User: The target is an Asp23/Gls24 family envelope stress response protein from Microbacterium.

Target sequence: MSEEEAAELAARIEKDLLAEPGVSVVYPASGAGLLREAAANLLGSGDTGPRVAIRAGDPLRVDVALGLDQARPAGETARAVQRMIRQAAAGPVQIRITVAHLEVPPESSGG

Starting minibinder: PIPVVISDDPGTTIGFNPEARRVLALVAMGRPLSRRQRRMWRLLQRHFEPETLRAAERVARRLAQ

Structure prediction before any mutation:
Amino acid sequence: MSEEEAAELAARIEKDLLAEPGVSVVYPASGAGLLREAAANLLGSGDTGPRVAIRAGDPLRVDVALGLDQARPAGETARAVQRMIRQAAAGPVQIRITVAHLEVPPESSGG
Amino acid sequence: PIPVVISDDPGTTIGFNPEARRVLALVAMGRPLSRRQRRMWRLLQRHFEPETLRAAERVARRLAQ
């Protein structure tokens, strides 16, 4: 898999993640992605690159870091994400899903 | 992150953020939780099946030793 193909796959997965019920935020999955975003923000470039991390290798490795909301149990959301990524990868893949943030339901009972 | 395999798909692992990891370790060791940590524990219980949480506790306990 070429670097360009991996970037296209990462961008497609990121778009689909943002459309998935239960996923509220996609965070950068790697330190390189975090640095790219910081630099883009400082320079005003707007191009942050993909937040989904794909590594070519003996199985393809896909890492995602998600903020999940309360619309569904996080376990169900994670399974839906796993299925979508396996479909997009179209081959042997290892998937790591990090629950970076789990939104707390609103509890606005005054105190 | 703590890799916990969901039993239905061995090619997929779930990692927990550091706050959740600490809560899992404290629960596994029977240690007290702060108010914020109790809220995180209840949230984990709502979102994950008991078997998944028990597996995550075992891993968190080993890493804490």

Model: Every structure and effect on binding here is a computed prediction, not a measurement.

User: Would N17W with F48I be expected to raise or lower binding relative to the starting binder, our first template?

Model: Lower it, most likely. Binder Asn17 hydrogen-bonds to the target backbone at Val99 and Ala100, while Phe48 rests on target Ala74 and Gly75. The variant cannot be placed reliably, and either the bulky tryptophan or the loss of the phenyl ring could be responsible.

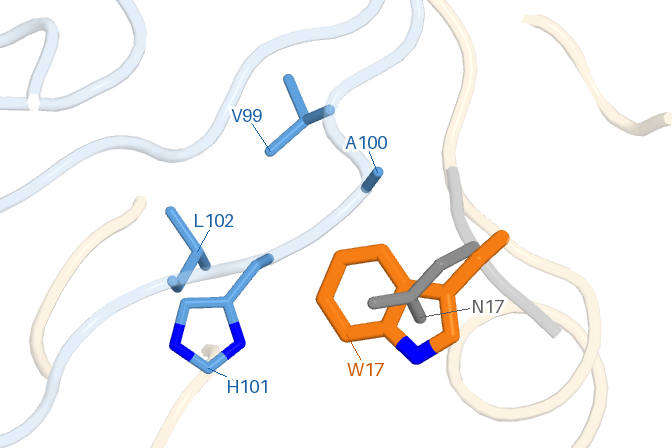
N17W, with the old side chain gray, the new one orange and target Val99 to Leu102 blue. Each close-up shows one of several predicted models, with close polar atoms joined by dashes; the discussion ignores those that don't recur across predictions.

User: What is the expected binding outcome of T13L?

Model: Diminished binding is predicted. Binder Thr13 pairs its backbone with target Ile95 and Ile97, and with leucine no dependable complex emerges. Threonine's beta-branched side chain favors an extended strand, which may support that pairing.

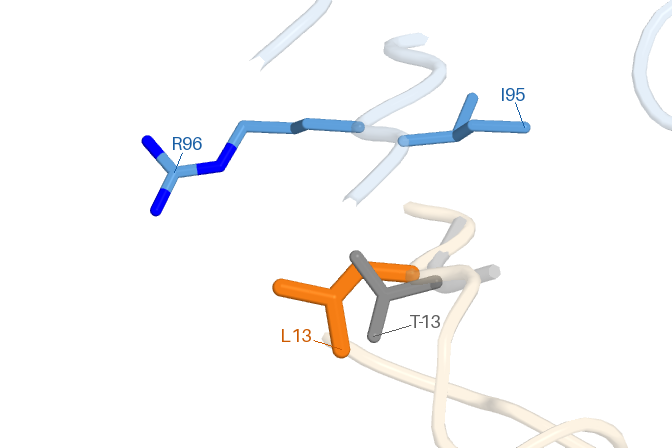
T13L beside target Ile95 and Arg96.

User: How does A20Q compare with the template in predicted affinity?

Model: It outperforms it and becomes the new template. Ala20, in the binder's first helix, has no lasting contact, whereas the longer glutamine hydrogen-bonds to the backbone of target Val99. That apparently outweighs binder Asn17 losing its bond to the same residue.

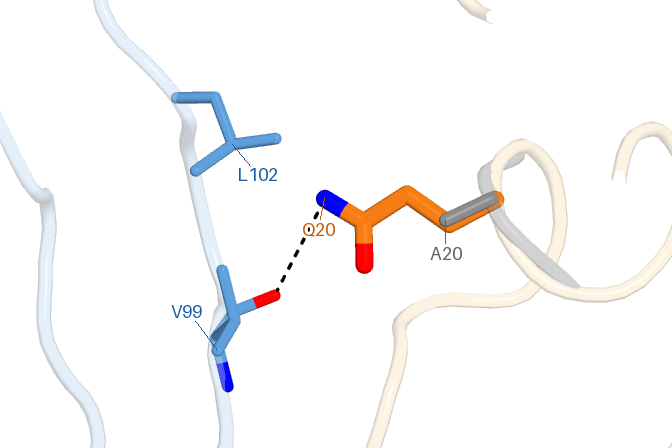
A20Q with target Val99 and Leu102.

User: Is P1D with F16M predicted to raise or lower binding?

Model: Neither; predicted binding is about the same, so the template stays. Binder position 1 remains off the interface, and either side chain at 16 only grazes target Val99. Binder Ile14 gains packing on target Ala78 and Ile97, without evident benefit.

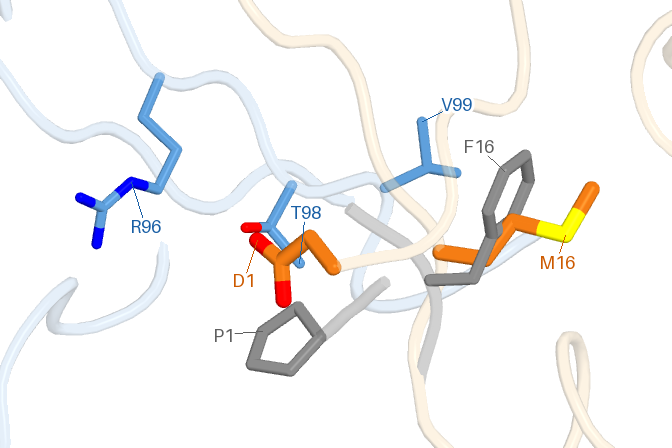
F16M and P1D, with target Arg96, Thr98 and Val99.

User: What outcome is expected from D9E, T12S and Q20A together?

Model: Much weaker predicted binding, with no reliable placement. In the template, binder Asp9 forms a salt bridge with target Arg86, and Thr12 lies against target Gln82 and Ile95. This round lengthens the acid, removes threonine's methyl group and undoes the helpful glutamine, so the blame cannot be apportioned.

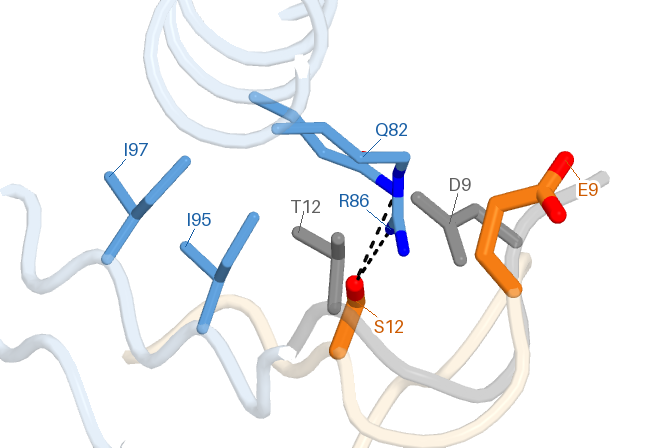
T12S and D9E with target Gln82, Arg86, Ile95 and Ile97.

User: How does E49L compare with the template?

Model: It matches it closely in predicted affinity and is not kept. Binder Glu49 pairs with target Arg79 but also sits near target Glu76. Leucine removes both attraction and repulsion, which may cancel, and binder Asp8 picks up a salt bridge to Arg79.

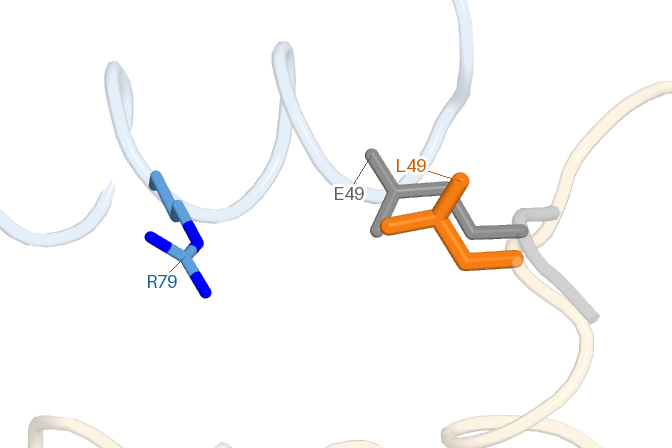
E49L near target Arg79.

User: Would T13V be expected to raise or lower binding?

Model: It is predicted to leave binding about the same, and the template keeps threonine. Valine preserves the backbone bonds to target Ile95 and Ile97 and adds packing on Arg96. Since valine is tolerated and leucine is not, beta branching seems to matter more than the hydroxyl.

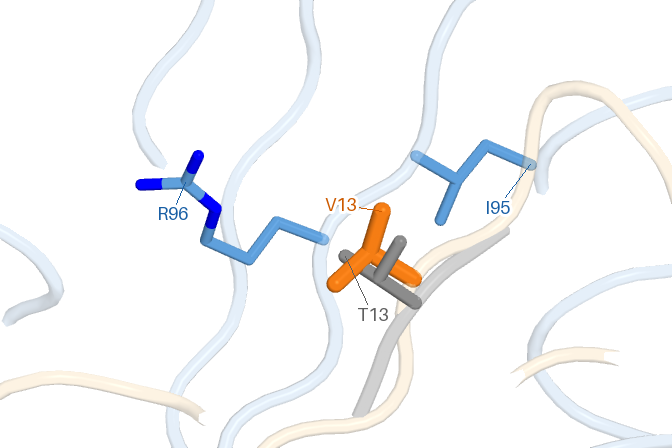
T13V beside target Ile95 and Arg96.

User: What is the expected outcome of L43H with F48M?

Model: Greatly diminished binding is expected. Binder Leu43 and Phe48 together cover target Leu102, with Phe48 also meeting target Ala74 and Val99. The variant has no trustworthy bound structure. A polar histidine and a flexible methionine may fit this nonpolar patch poorly, though their effects are not separated.

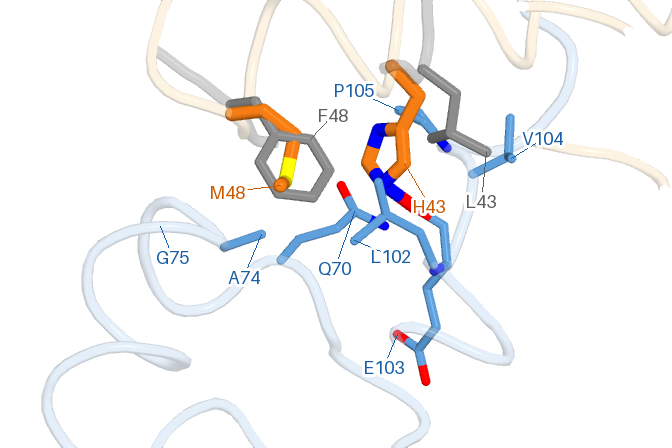
L43H and F48M with target residues including Ala74, Gly75 and Leu102.

User: How does V4R with S7F compare in modelled affinity?

Model: It is predicted to far outperform the template, and both substitutions carry forward. Neither old residue has a steady contact. Binder Arg4 lies along target Arg96, despite their like charges, and hydrogen-bonds to target Thr98 and the Ile97 backbone. Binder Phe7 lays its ring on the target helix at Gly75, Ala78 and Arg79, where small side chains plausibly leave room. Either substitution or both could supply the gain.

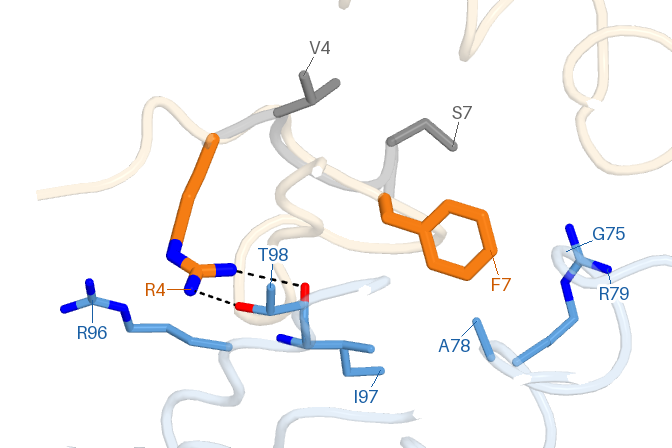
V4R and S7F, with the old binder laid onto the new pose, near target Gly75, Ala78, Arg79 and Arg96 to Thr98.

User: Is D8G expected to raise or lower binding?

Model: Neither, most likely, so Asp8 stays. Glycine gives up this binder loop residue's salt bridge to target Arg79 and hydrogen bond to Gln82. Those bonds may add little net benefit, as is common where water competes.

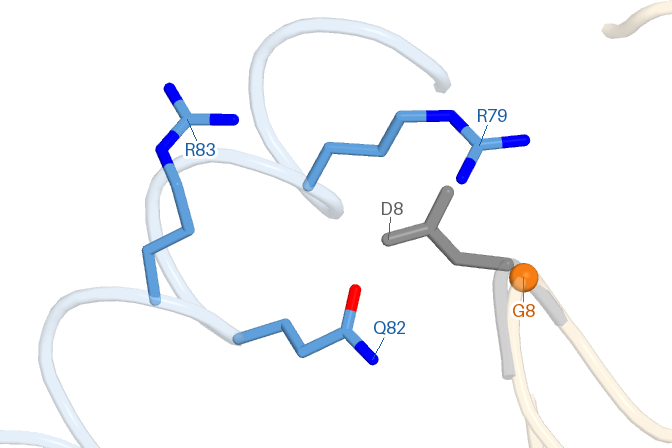
D8G beside target Arg79, Gln82 and Arg83.

User: What is expected from D8L, R39P and R46K?

Model: Far weaker predicted binding. Binder Leu8 trades polar bonds for packing on target Ala78 and Arg79, while binder Phe7 loses its hold on Gly75 and Ala78. Binder Lys46 meets target Pro105, which arginine only brushes. Position 39 hardly contacts the target, but proline could disrupt the binder's second helix. No single cause is isolated.

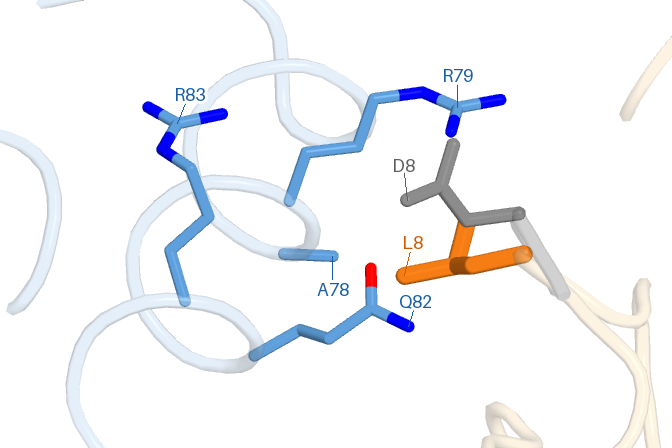
D8L with target Ala78, Arg79, Gln82 and Arg83.

User: How does R4M with F48H compare with the template?

Model: It falls far short in predicted affinity. Binder Met4 still leans on target Arg96 but loses the hydrogen bonds to Ile97 and Thr98. Binder His48 only skims target Ala74, where phenylalanine covers Ala74 and Gly75. Both losses may contribute.

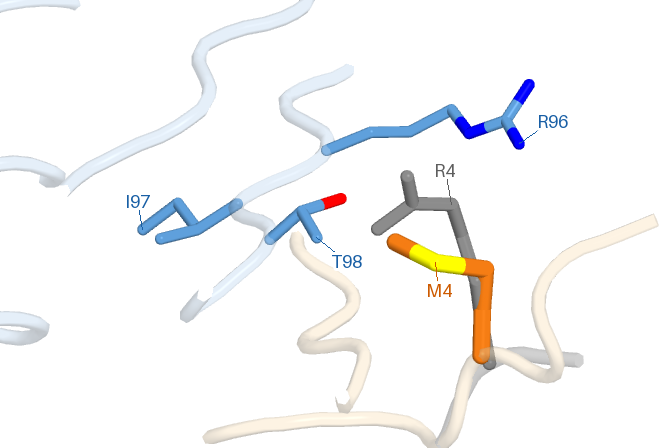
R4M beside target Arg96, Ile97 and Thr98.

User: Would N17G with L43E be expected to raise or lower binding?

Model: Neither; predicted binding holds level, and the template stands. Binder Gly17 exchanges contacts with target Ala100 for a backbone bond to Val99, and binder residue 43 shifts from target Leu102 to Pro105. Neither original side chain appears essential, although opposing effects could cancel.

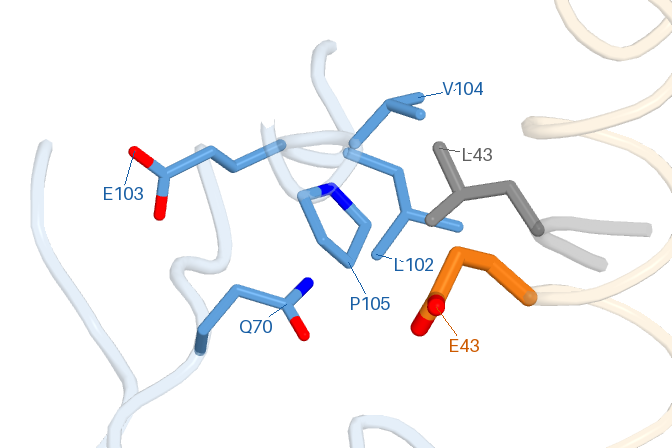
L43E with target Gln70 and Leu102 to Pro105.

User: What is the expected outcome of R21T?

Model: Improved binding is predicted, and Thr21 joins the template. Neither residue at this position in the binder's first helix steadily touches the target, so the contacts do not explain the gain.

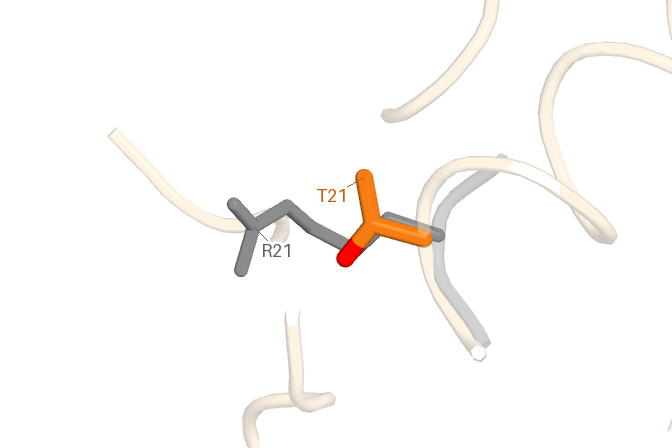
R21T, with no target residue close enough to draw.

User: How does F7Y with L43E compare?

Model: It falls short of the template in predicted affinity. Binder Tyr7 keeps the ring's packing and adds a hydrogen bond to the backbone of target Gly75, while residue 43 leaves target Leu102 for Val104 and Pro105. Burying the hydroxyl may cost more than its bond returns, but L43E appears neutral only alongside N17G, so it may also be responsible.

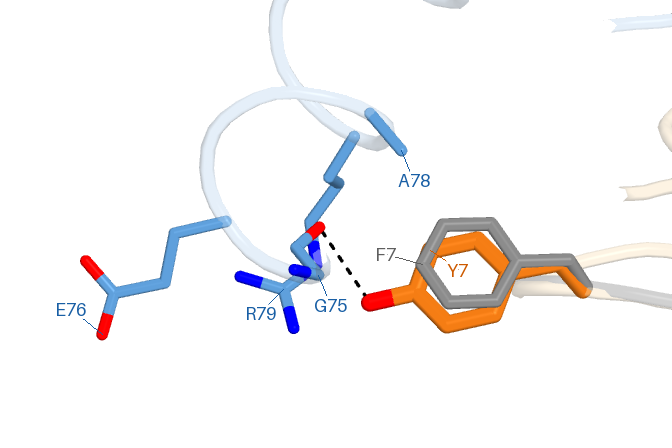
F7Y with target Gly75, Glu76, Ala78 and Arg79.

User: Are P3A, D8N and H47N together predicted to raise or lower binding?

Model: Raise it, most likely, and all three are kept. Binder position 3 has no stable contact either way. Binder Asn8 replaces the salt bridge to target Arg79 with a hydrogen bond and now packs against Gln82 as well as bonding to it. Binder Asn47 loses histidine's contact with target Leu102 but still hydrogen-bonds to Gln70, Ala74 and Gly75. Binder Asn17 and Phe48 also gain contacts with target Val99. The fit may be closer overall, with credit going to the set.

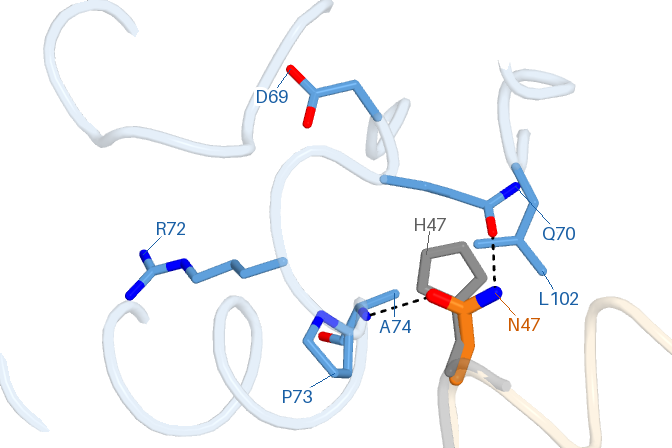
H47N with target residues including Gln70, Ala74 and Leu102.

User: Which design ranks best overall, and what does this target want?

Model: The best carries P3A, V4R, S7F, D8N, A20Q, R21T and H47N. It is predicted to bind far better than the start, with a confidently modelled interface.

Final sequence: PIARVIFNDPGTTIGFNPEQTRVLALVAMGRPLSRRQRRMWRLLQRNFEPETLRAAERVARRLAQ

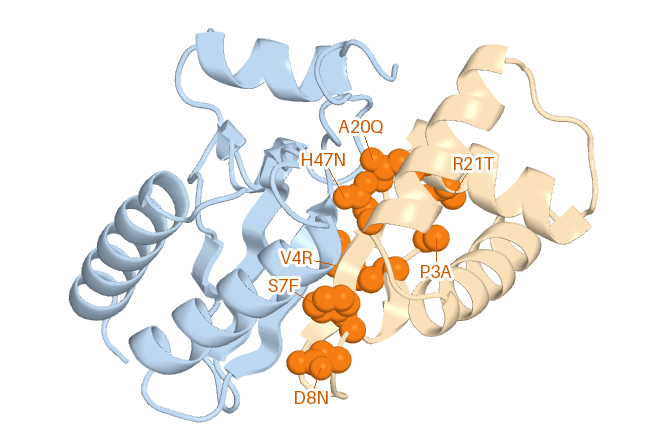
The final complex, with the target pale blue, the binder pale orange and side chains that differ from the start as orange spheres.

The predictions favor a binder whose residues 11 to 17 pair backbone to backbone with target Ile95, Ile97 and Val99, with a beta-branched residue at 13. Long hydrogen-bonding side chains, binder Arg4 and Gln20, reach the same target strand. Against the target helix, the predictions favor phenylalanine at binder positions 7 and 48 over the alanine and glycine patch, flanked by compact polar residues at 8, 9, 12 and 47. Binder Thr21 is also favored, for reasons unclear.

Leucine at 13 is disfavored. On the less direct evidence of combined substitutions, so are replacing binder Phe48 or Arg4, tryptophan at 17, tyrosine at 7 and proline at 39. Salt bridges from binder positions 8 and 49 appear individually dispensable, and an added contact alone does not ensure better predicted binding.